# Mutating a minibinder against a LytTR family regulator

The binder covers a surface of beta strands and adjoining loops on a LytTR family transcriptional regulator from an Acidobacteriota bacterium. This surface offers backbone hydrogen bonds along one strand, flanked by hydrophobic and charged side chains.

Target sequence: MRRVLEEVRSAAAPPKYLKRLAVKNASHTFILQTDEIDWIGAAGNYVELHVGRETHLIRERLSHLEQKLDPEKFARVHRSTIVRVERIKTLHPLFNGDYLIVLHTGAKLNASRIYQEKLLSLLTE

Starting binder, 80 residues: HSSSYRLDVEIELKGKTYRLTIEAEGDAINIRADSDEALEVAVELARLIAESGRVPDDHEELRRLVQEAVEKVKAEYAAQ

Computed backbone of the complex, before any changes:
């Protein structure tokens, strides 16, 4: 008898990647769409969500957030930095093999050699 | 009870005054700049708060961190 390896999946699969985050401020909780994020920084036990003129600090691990974000839209470029690829204006190679990323907002980010492969692959498709 | 607050702080860059709005709820902090010029200070402030590992619960501590962020941004201008 042949063993069937088919797995029955839910017809209404959940979204594979986060589309929204709840962010609190003193007056209310609002929903941040992930496509509003320009870049994400990290220090200590916090991530910094950079959205236009707003910076939201939340207690989270950068690696946890990375796993939940669409890998076709977000790239880890440094141990402390994730960038939304479509917000990149220019890339400038540096002497040490890193890249300087300049975003449309003028923000300047470092893409280290160890982390840059994914970013470069997304840009050469 | 967990504290929450909102603090508006005026800052000065290159002879002009700008405003940062800082809102805290539990472990979450939102910093809003009123202009692109003030945004550099907001980003630096966020970095300082994250490095401290906790949400400032003293407005005087927060104002001091804001001033430290301003001075760091000014130092970057002077180094160019």
């Amino acid at each position: 008898m042949r063993r069937v390896l088919e797995e029955v999946r839910s017809a209404a699969a959940p979204p594979k990647y986060l589309k929204r985050l709840a962010v609190k401020n003193a007056s209310h909780t609002f929903i941040l769409q992930t496509d509003e994020i320009d870049w994400i920084g990290a220090a200590g036990n916090y991530v910094e969500l950079h959205v236009g003129r707003e910076t939201h600090l939340i207690r989270e691990r950068l690696s946890h957030l990375e796993q939940k974000l669409d890998p076709e839209k977000f790239a880890r470029v440094h141990r402390s930095t994730i960038v939304r690829v479509e917000r990149i204006k220019t890339l400038h190679p540096l002497f040490n093999g890193d890249y300087l990323i300049v975003l449309h907002t003028g923000a300047k980010l470092n893409a280290s050699r160890i982390y840059q492969e994914k970013l470069l692959s997304l840009l050469t498709e | 009870h967990s504290s929450s607050y909102r603090l508006d702080v005026e800052i000065e860059l290159k002879g002009k005054t700008y405003r940062l709005t800082i809102e805290a709820e539990g472990d979450a902090i939102n910093i809003r700049a009123d202009s692109d010029e003030a945004l550099e200070v907001a980003v630096e402030l966020a970095r300082l708060i994250a490095e401290s590992g906790r949400v400032p619960d003293d407005h005087e501590e927060l104002r001091r961190l804001v001033q430290e962020a301003v001075e760091k941004v000014k130092a970057e201008y002077a180094a160019q």

The binder's third strand pairs with the target backbone at Arg53, Thr55 and Leu57. Its first helix lies against nearby side chains, and its second strand reaches the target's Asn25 loop. All structures and changes in binding here come from computation, not measurement. Each design mutates the parent sequence, meaning the best binder so far, and is compared with it.

1. Assume Gly53 to Pro is introduced. Is binding predicted to drop? Prediction: Yes, sharply. This loop glycine only grazes the target's Tyr46 and Arg59, yet the variant cannot be placed reliably on the target. The loop may need a backbone shape that proline cannot adopt.

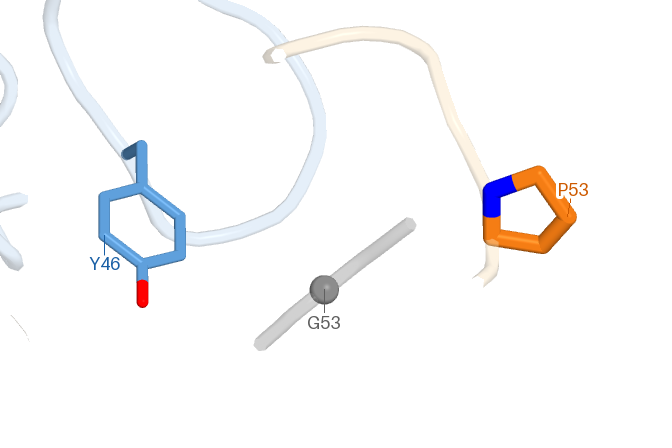
Gly53 to Pro is overlaid on the parent pose near target Tyr46, with the old side chain gray, the new one orange and target residues blue. Each close-up shows one of several predicted models, with close polar atoms joined by dashes; the discussion ignores those that don't recur across predictions.

2. Would one anticipate weaker binding from Ala33 to Gly? Prediction: Yes, much weaker. Ala33, in the third strand, makes a backbone hydrogen bond with the target's Arg53, and no dependable complex emerges after the mutation. Glycine could make the same bond, but its flexibility probably destabilizes the strand.

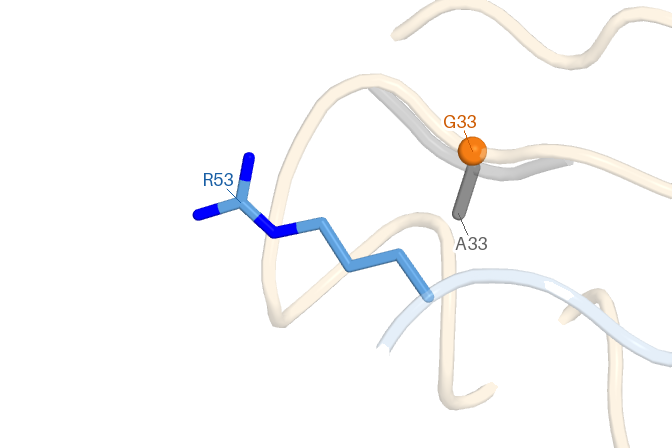
Ala33 to Gly is overlaid on the parent pose beside target Arg53.

3. Would dropping the design with Glu25 to Trp and Ala50 to Ile mean missing a better binder? Prediction: No, binding declines steeply. Glu25 in the second strand rests on the target's Lys24 and Asn25, and helix residue Ala50 on its Ala43 and Tyr46. The variant's placement is uncertain; either larger side chain might crowd the interface.

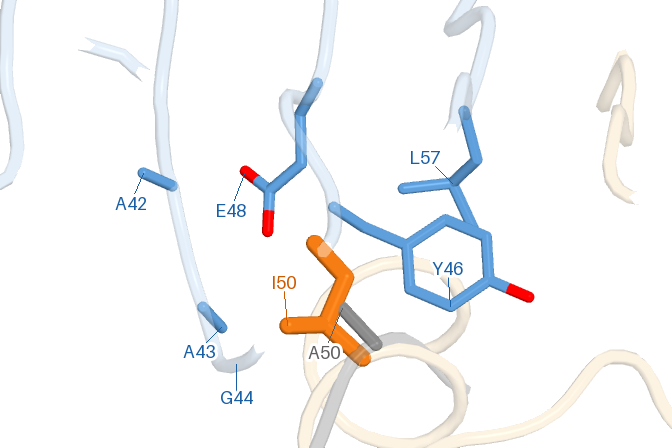
Ala50 to Ile is overlaid on the parent pose near target Ala43, Tyr46 and Leu57.

4. Suppose Gly53 to Arg is introduced. Is binding expected to fall? Prediction: Yes, a long way. The glycine's light contact with the target's Tyr46 and Arg59 gives way to an unreliable fit. Since both proline and arginine fare badly, the loop probably depends on glycine's small size or backbone freedom.

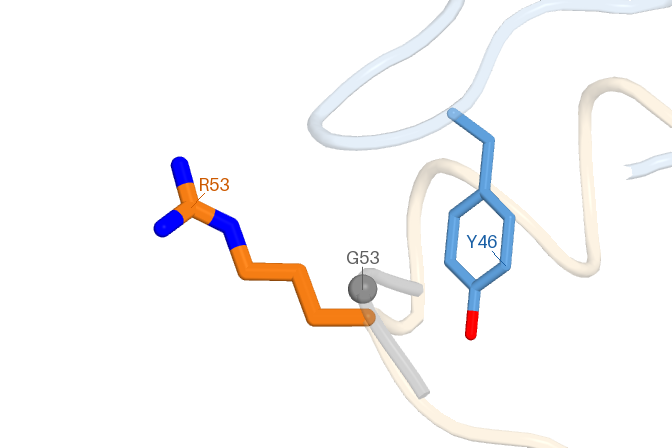
Gly53 to Arg appears beside target Tyr46.

5. Would one expect Asp34 to Tyr with Ile49 to His to bind less well than the parent sequence? Prediction: Yes, far less well. The loop backbone at Asp34 hydrogen-bonds to the target's Arg53, and helix residue Ile49 leans on its Leu57. No convincing complex remains, perhaps from losing a negative charge near arginine or putting a polar ring against leucine.

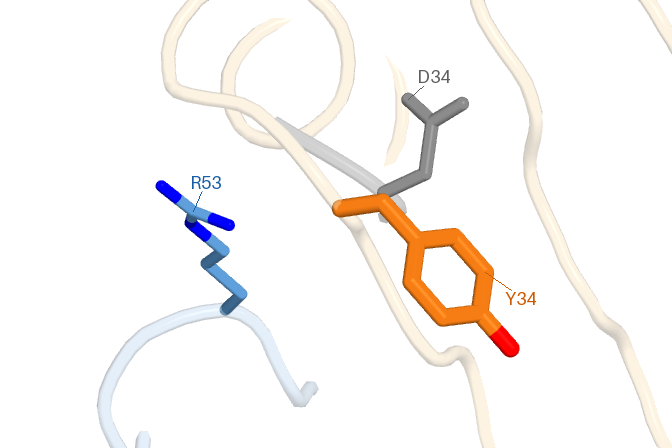
Asp34 to Tyr is overlaid on the parent pose beside target Arg53.

6. If the pair Leu39 to Val and Val43 to Ile leaves the panel, is a better binder lost? Prediction: No, binding is much poorer. In the parent helix, Leu39 meets the target's Arg53, and Val43 its Trp39 and His50. The variant finds no clear position. Both mutations preserve hydrophobicity, so shape or helix stability may be responsible.

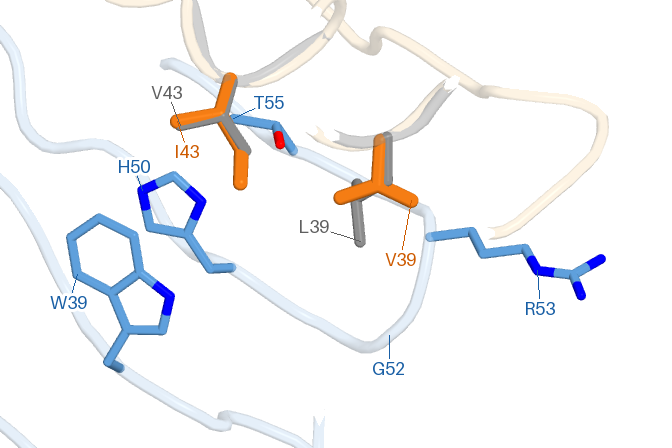
Leu39 to Val and Val43 to Ile are overlaid on the parent pose near target Trp39, His50 and Arg53.

7. Assume Ile29 to Leu is made. Is binding predicted to drop? Prediction: No, it rises, and this becomes the parent sequence. Both residues pair with the backbone of the target's Leu57 and pack against it. Elsewhere, binder Ala46 shifts from target Thr55 and Leu57 to Glu48, and binder Val55 gains contact with target Tyr46. Leucine's different branching may let the helix settle better beside the strand.

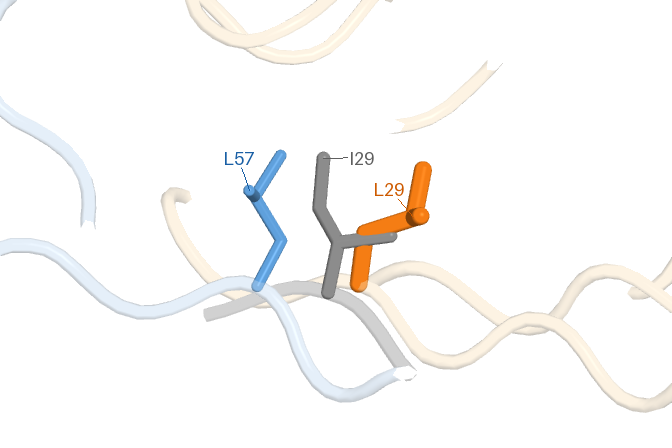
Ile29 to Leu appears beside target Leu57.

8. With Leu29 in place, would one anticipate weaker binding from Ala33 to Gly? Prediction: Yes, again much weaker. Ala33 still pairs with the target's Arg53, and the glycine variant again lacks a trustworthy placement, supporting the idea that this strand must stay firm.

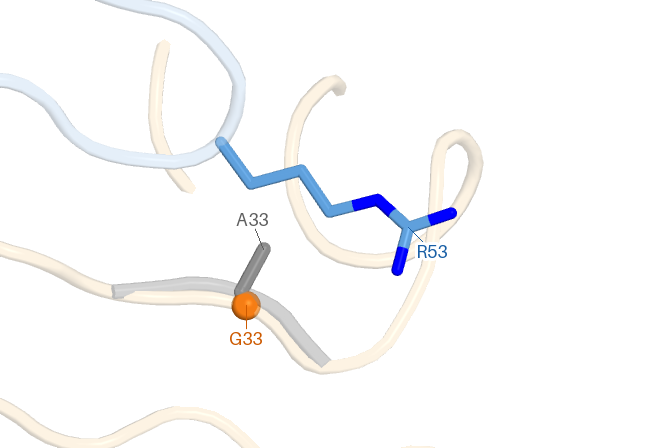
Ala33 to Gly is overlaid on the updated parent pose beside target Arg53.

9. Would skipping Leu29 to Phe with Arg32 to Tyr mean overlooking a better binder? Prediction: No, binding falls heavily. These third-strand residues lie against the target's Leu57 and Glu54, respectively, and the variant has no well-defined fit. Bulky rings may disturb the pairing, or the positive charge near Glu54 may be missed.

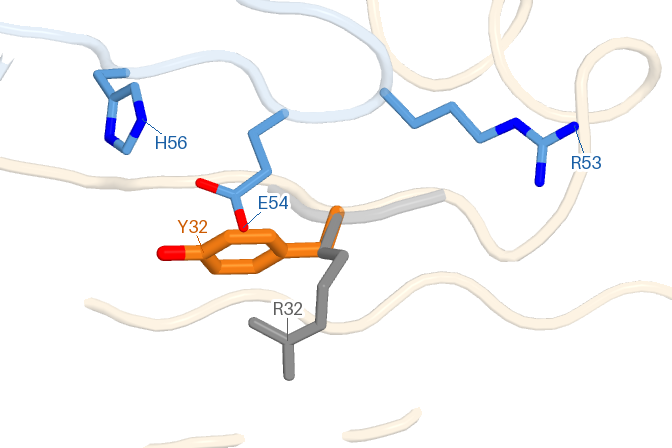
Arg32 to Tyr is overlaid on the parent pose near target Arg53, Glu54 and His56.

10. Suppose Ala28 to Val and Val43 to Pro are introduced together. Is binding expected to fall? Prediction: No, it improves, and both are carried forward. On the third strand, Ala28 only brushes the target's Lys24 and Leu57, whereas the larger valine reaches its hydrophobic Ile58. Pro43 largely gives up the helix's packing on target Trp39 and His50. Meanwhile, binder Asp27 gains a hydrogen bond and packing with target Tyr46, and binder Ala42 meets target Thr55. The added contacts may explain the gain, but neither mutation can be credited alone.

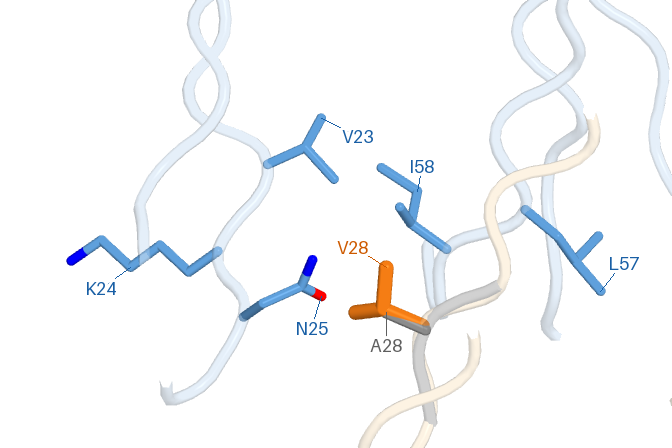
Ala28 to Val appears among target Val23, Lys24, Leu57 and Ile58.

11. Would one expect the Val55 to Met variant to bind less well? Prediction: Yes, binding weakens. The loop valine hardly reaches the target's Tyr46, while methionine lies against both Tyr46 and Leu57, and binder Val28 gains target Val23. However, binder Asp27 loses its hydrogen bond and packing with Tyr46, and binder Asn30 its packing on target His56. These losses may outweigh the new hydrophobic contact.

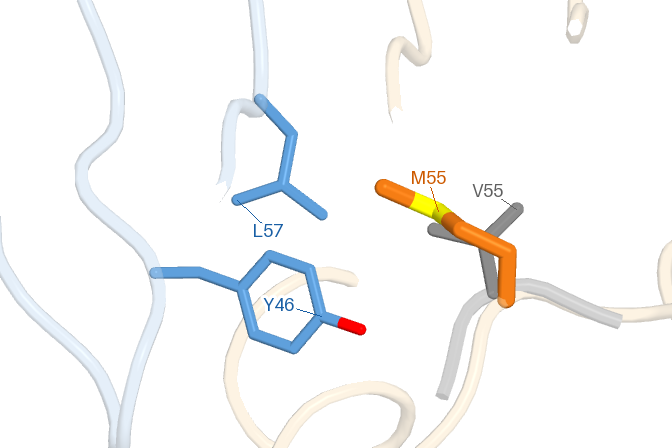
Val55 to Met appears beside target Tyr46 and Leu57.

12. Would dropping Arg32 to His with Ala46 to Asp cost the panel a better binder? Prediction: No, binding declines greatly. Arg32 contacts the target's Glu54, and Ala46 sits against its Glu48 and Leu57. The variant cannot be positioned with confidence. Aspartate between an acid and a leucine is plausibly unfavorable, though losing the arginine may also matter.

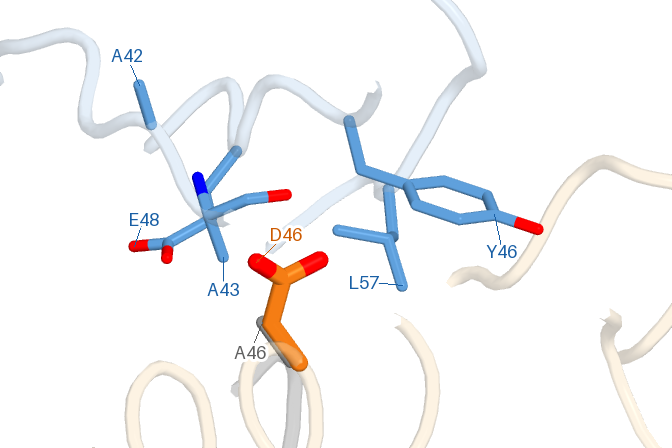
Ala46 to Asp is overlaid on the parent pose near target Tyr46, Glu48 and Leu57.

13. Assume Glu25 to Ser and Pro43 to Glu are introduced. Is binding predicted to drop? Prediction: No, it stays about level, and neither is kept. Serine retains contact with the target's Asn25 and a hydrogen bond to its Ala26 backbone, but no longer packs against Ala26. Glu43 reaches target His50, and binder Asp27 packs against target Arg59, while the helix loses contacts with target Tyr46, Thr55 and Leu57. Gains and losses seem to cancel.

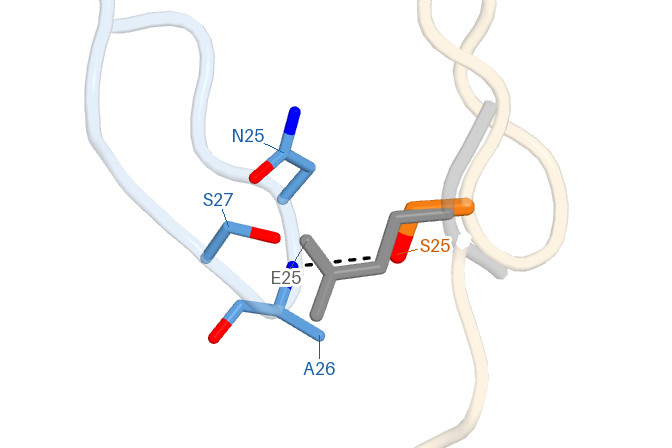
Glu25 to Ser appears beside target Asn25, Ala26 and Ser27.

14. Would one anticipate weaker binding from Leu29 to Asn? Prediction: Yes, far weaker. Leu29 both pairs with and rests on the target's Leu57, whereas asparagine yields no reliable complex. Its backbone could form the same bond, suggesting that the hydrophobic side chain matters, at the interface or within the binder's fold.

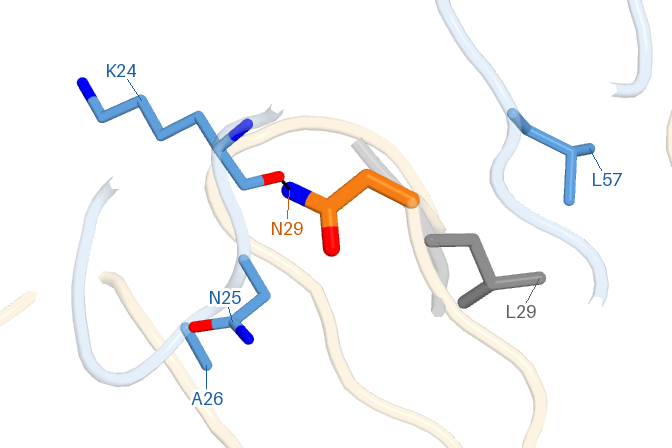
Leu29 to Asn appears with target Lys24, Asn25, Ala26 and Leu57.

15. If Asp27 to Glu is left out, is a better binder missed? Prediction: No, it binds about the same, and Asp27 stays. The longer acid in this loop loses packing on the target's Tyr46 but keeps the hydrogen bond to it and the salt bridge with target Arg59. Those polar links appear to matter more than length.

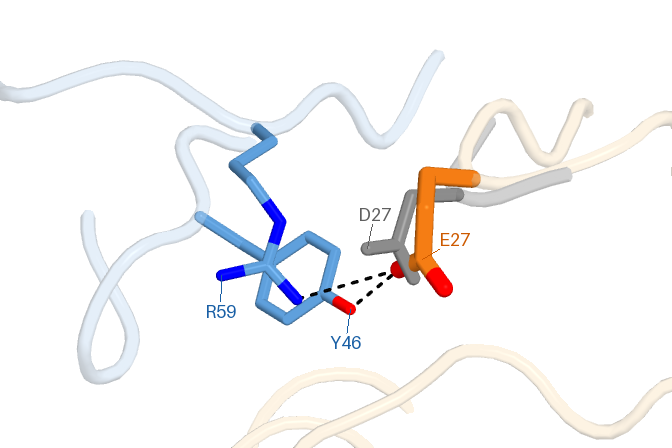
Asp27 to Glu appears beside target Tyr46 and Arg59.

16. Suppose Asp27 to Ile and Leu29 to Glu are combined. Is binding expected to fall? Prediction: Yes, severely, leaving no credible bound arrangement. Isoleucine cannot reproduce Asp27's polar links to the target's Tyr46 and Arg59, and glutamate puts charge where leucine meets its Leu57. Either could account for the decline.

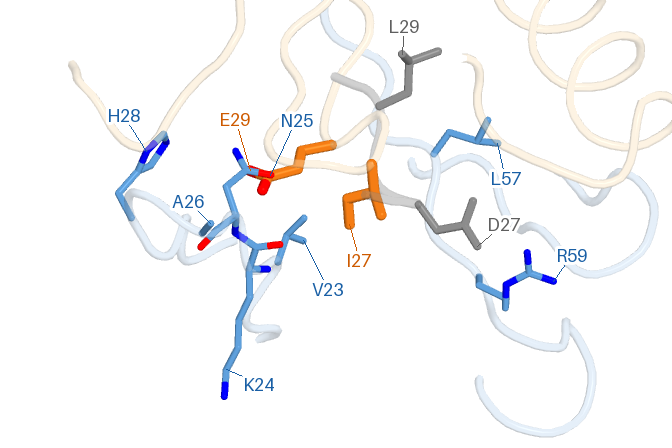
Asp27 to Ile and Leu29 to Glu are overlaid on the parent pose near target Lys24, Leu57 and Arg59.

17. Would one expect Glu25 to Asp with Asn30 to Thr to bind less well than the parent sequence? Prediction: No, better binding is expected, and both are kept. Asp25 preserves glutamate's contacts with the target's Asn25 and Ala26, adding hydrogen bonds to Asn25 and to the side chain and backbone of target Ser27. Thr30, a residue suited to strands, keeps the hydrogen bond and packing with target His56. Binder Val28 gains target Val23, while Leu29 loses its packing on target Leu57. The shorter acid may fit the loop more closely, although threonine could contribute too.

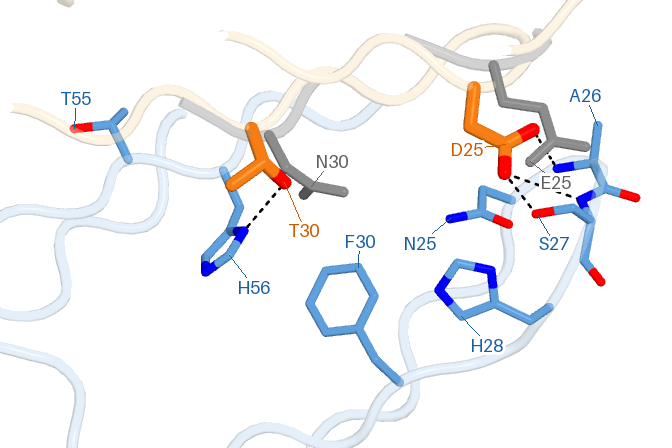
Glu25 to Asp and Asn30 to Thr appear with target Asn25, Ala26, Ser27 and His56.

Design 17 is the best overall and is predicted to bind far better than the start. It carries Glu25 to Asp, Ala28 to Val, Ile29 to Leu, Asn30 to Thr and Val43 to Pro.

Final binder: HSSSYRLDVEIELKGKTYRLTIEADGDVLTIRADSDEALEVAPELARLIAESGRVPDDHEELRRLVQEAVEKVKAEYAAQ

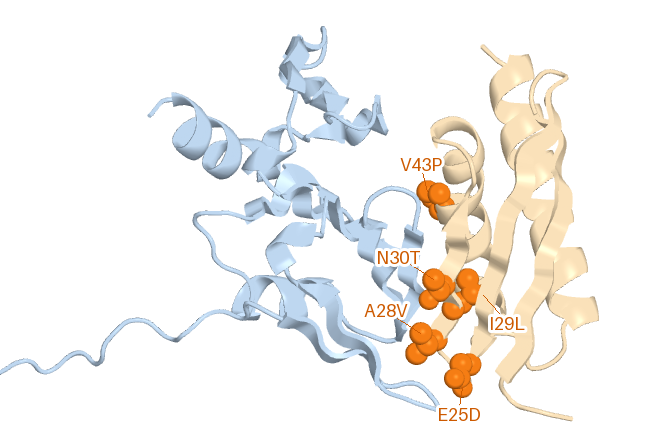
The final complex shows the target in pale blue and the binder in pale orange, with side chains that differ from the start as orange spheres.

For this target, the predictions favor a firm binder strand whose residues 29, 31 and 33 pair with the target's Leu57, Thr55 and Arg53, with leucine at 29 and alanine at 33. The favored design adds a short acid at 25 for the target's Asn25 to Ser27 loop, either acid at 27 for its Tyr46 and Arg59, valine at 28 for its Val23 and Ile58, and a hydrogen-bonding side chain at 30 for its His56. Binder Arg32 and Asp36 complement target Glu54 and Arg53, while nonpolar Leu39, Ala42, Ala46, Ile49 and Ala50 form the helix's contact face.

The predictions argue against replacing binder Gly53, and against glycine at 33, asparagine at 29 or methionine at 55. Charge at 46 and bulk at 50 also look risky, though that evidence comes only from paired mutations.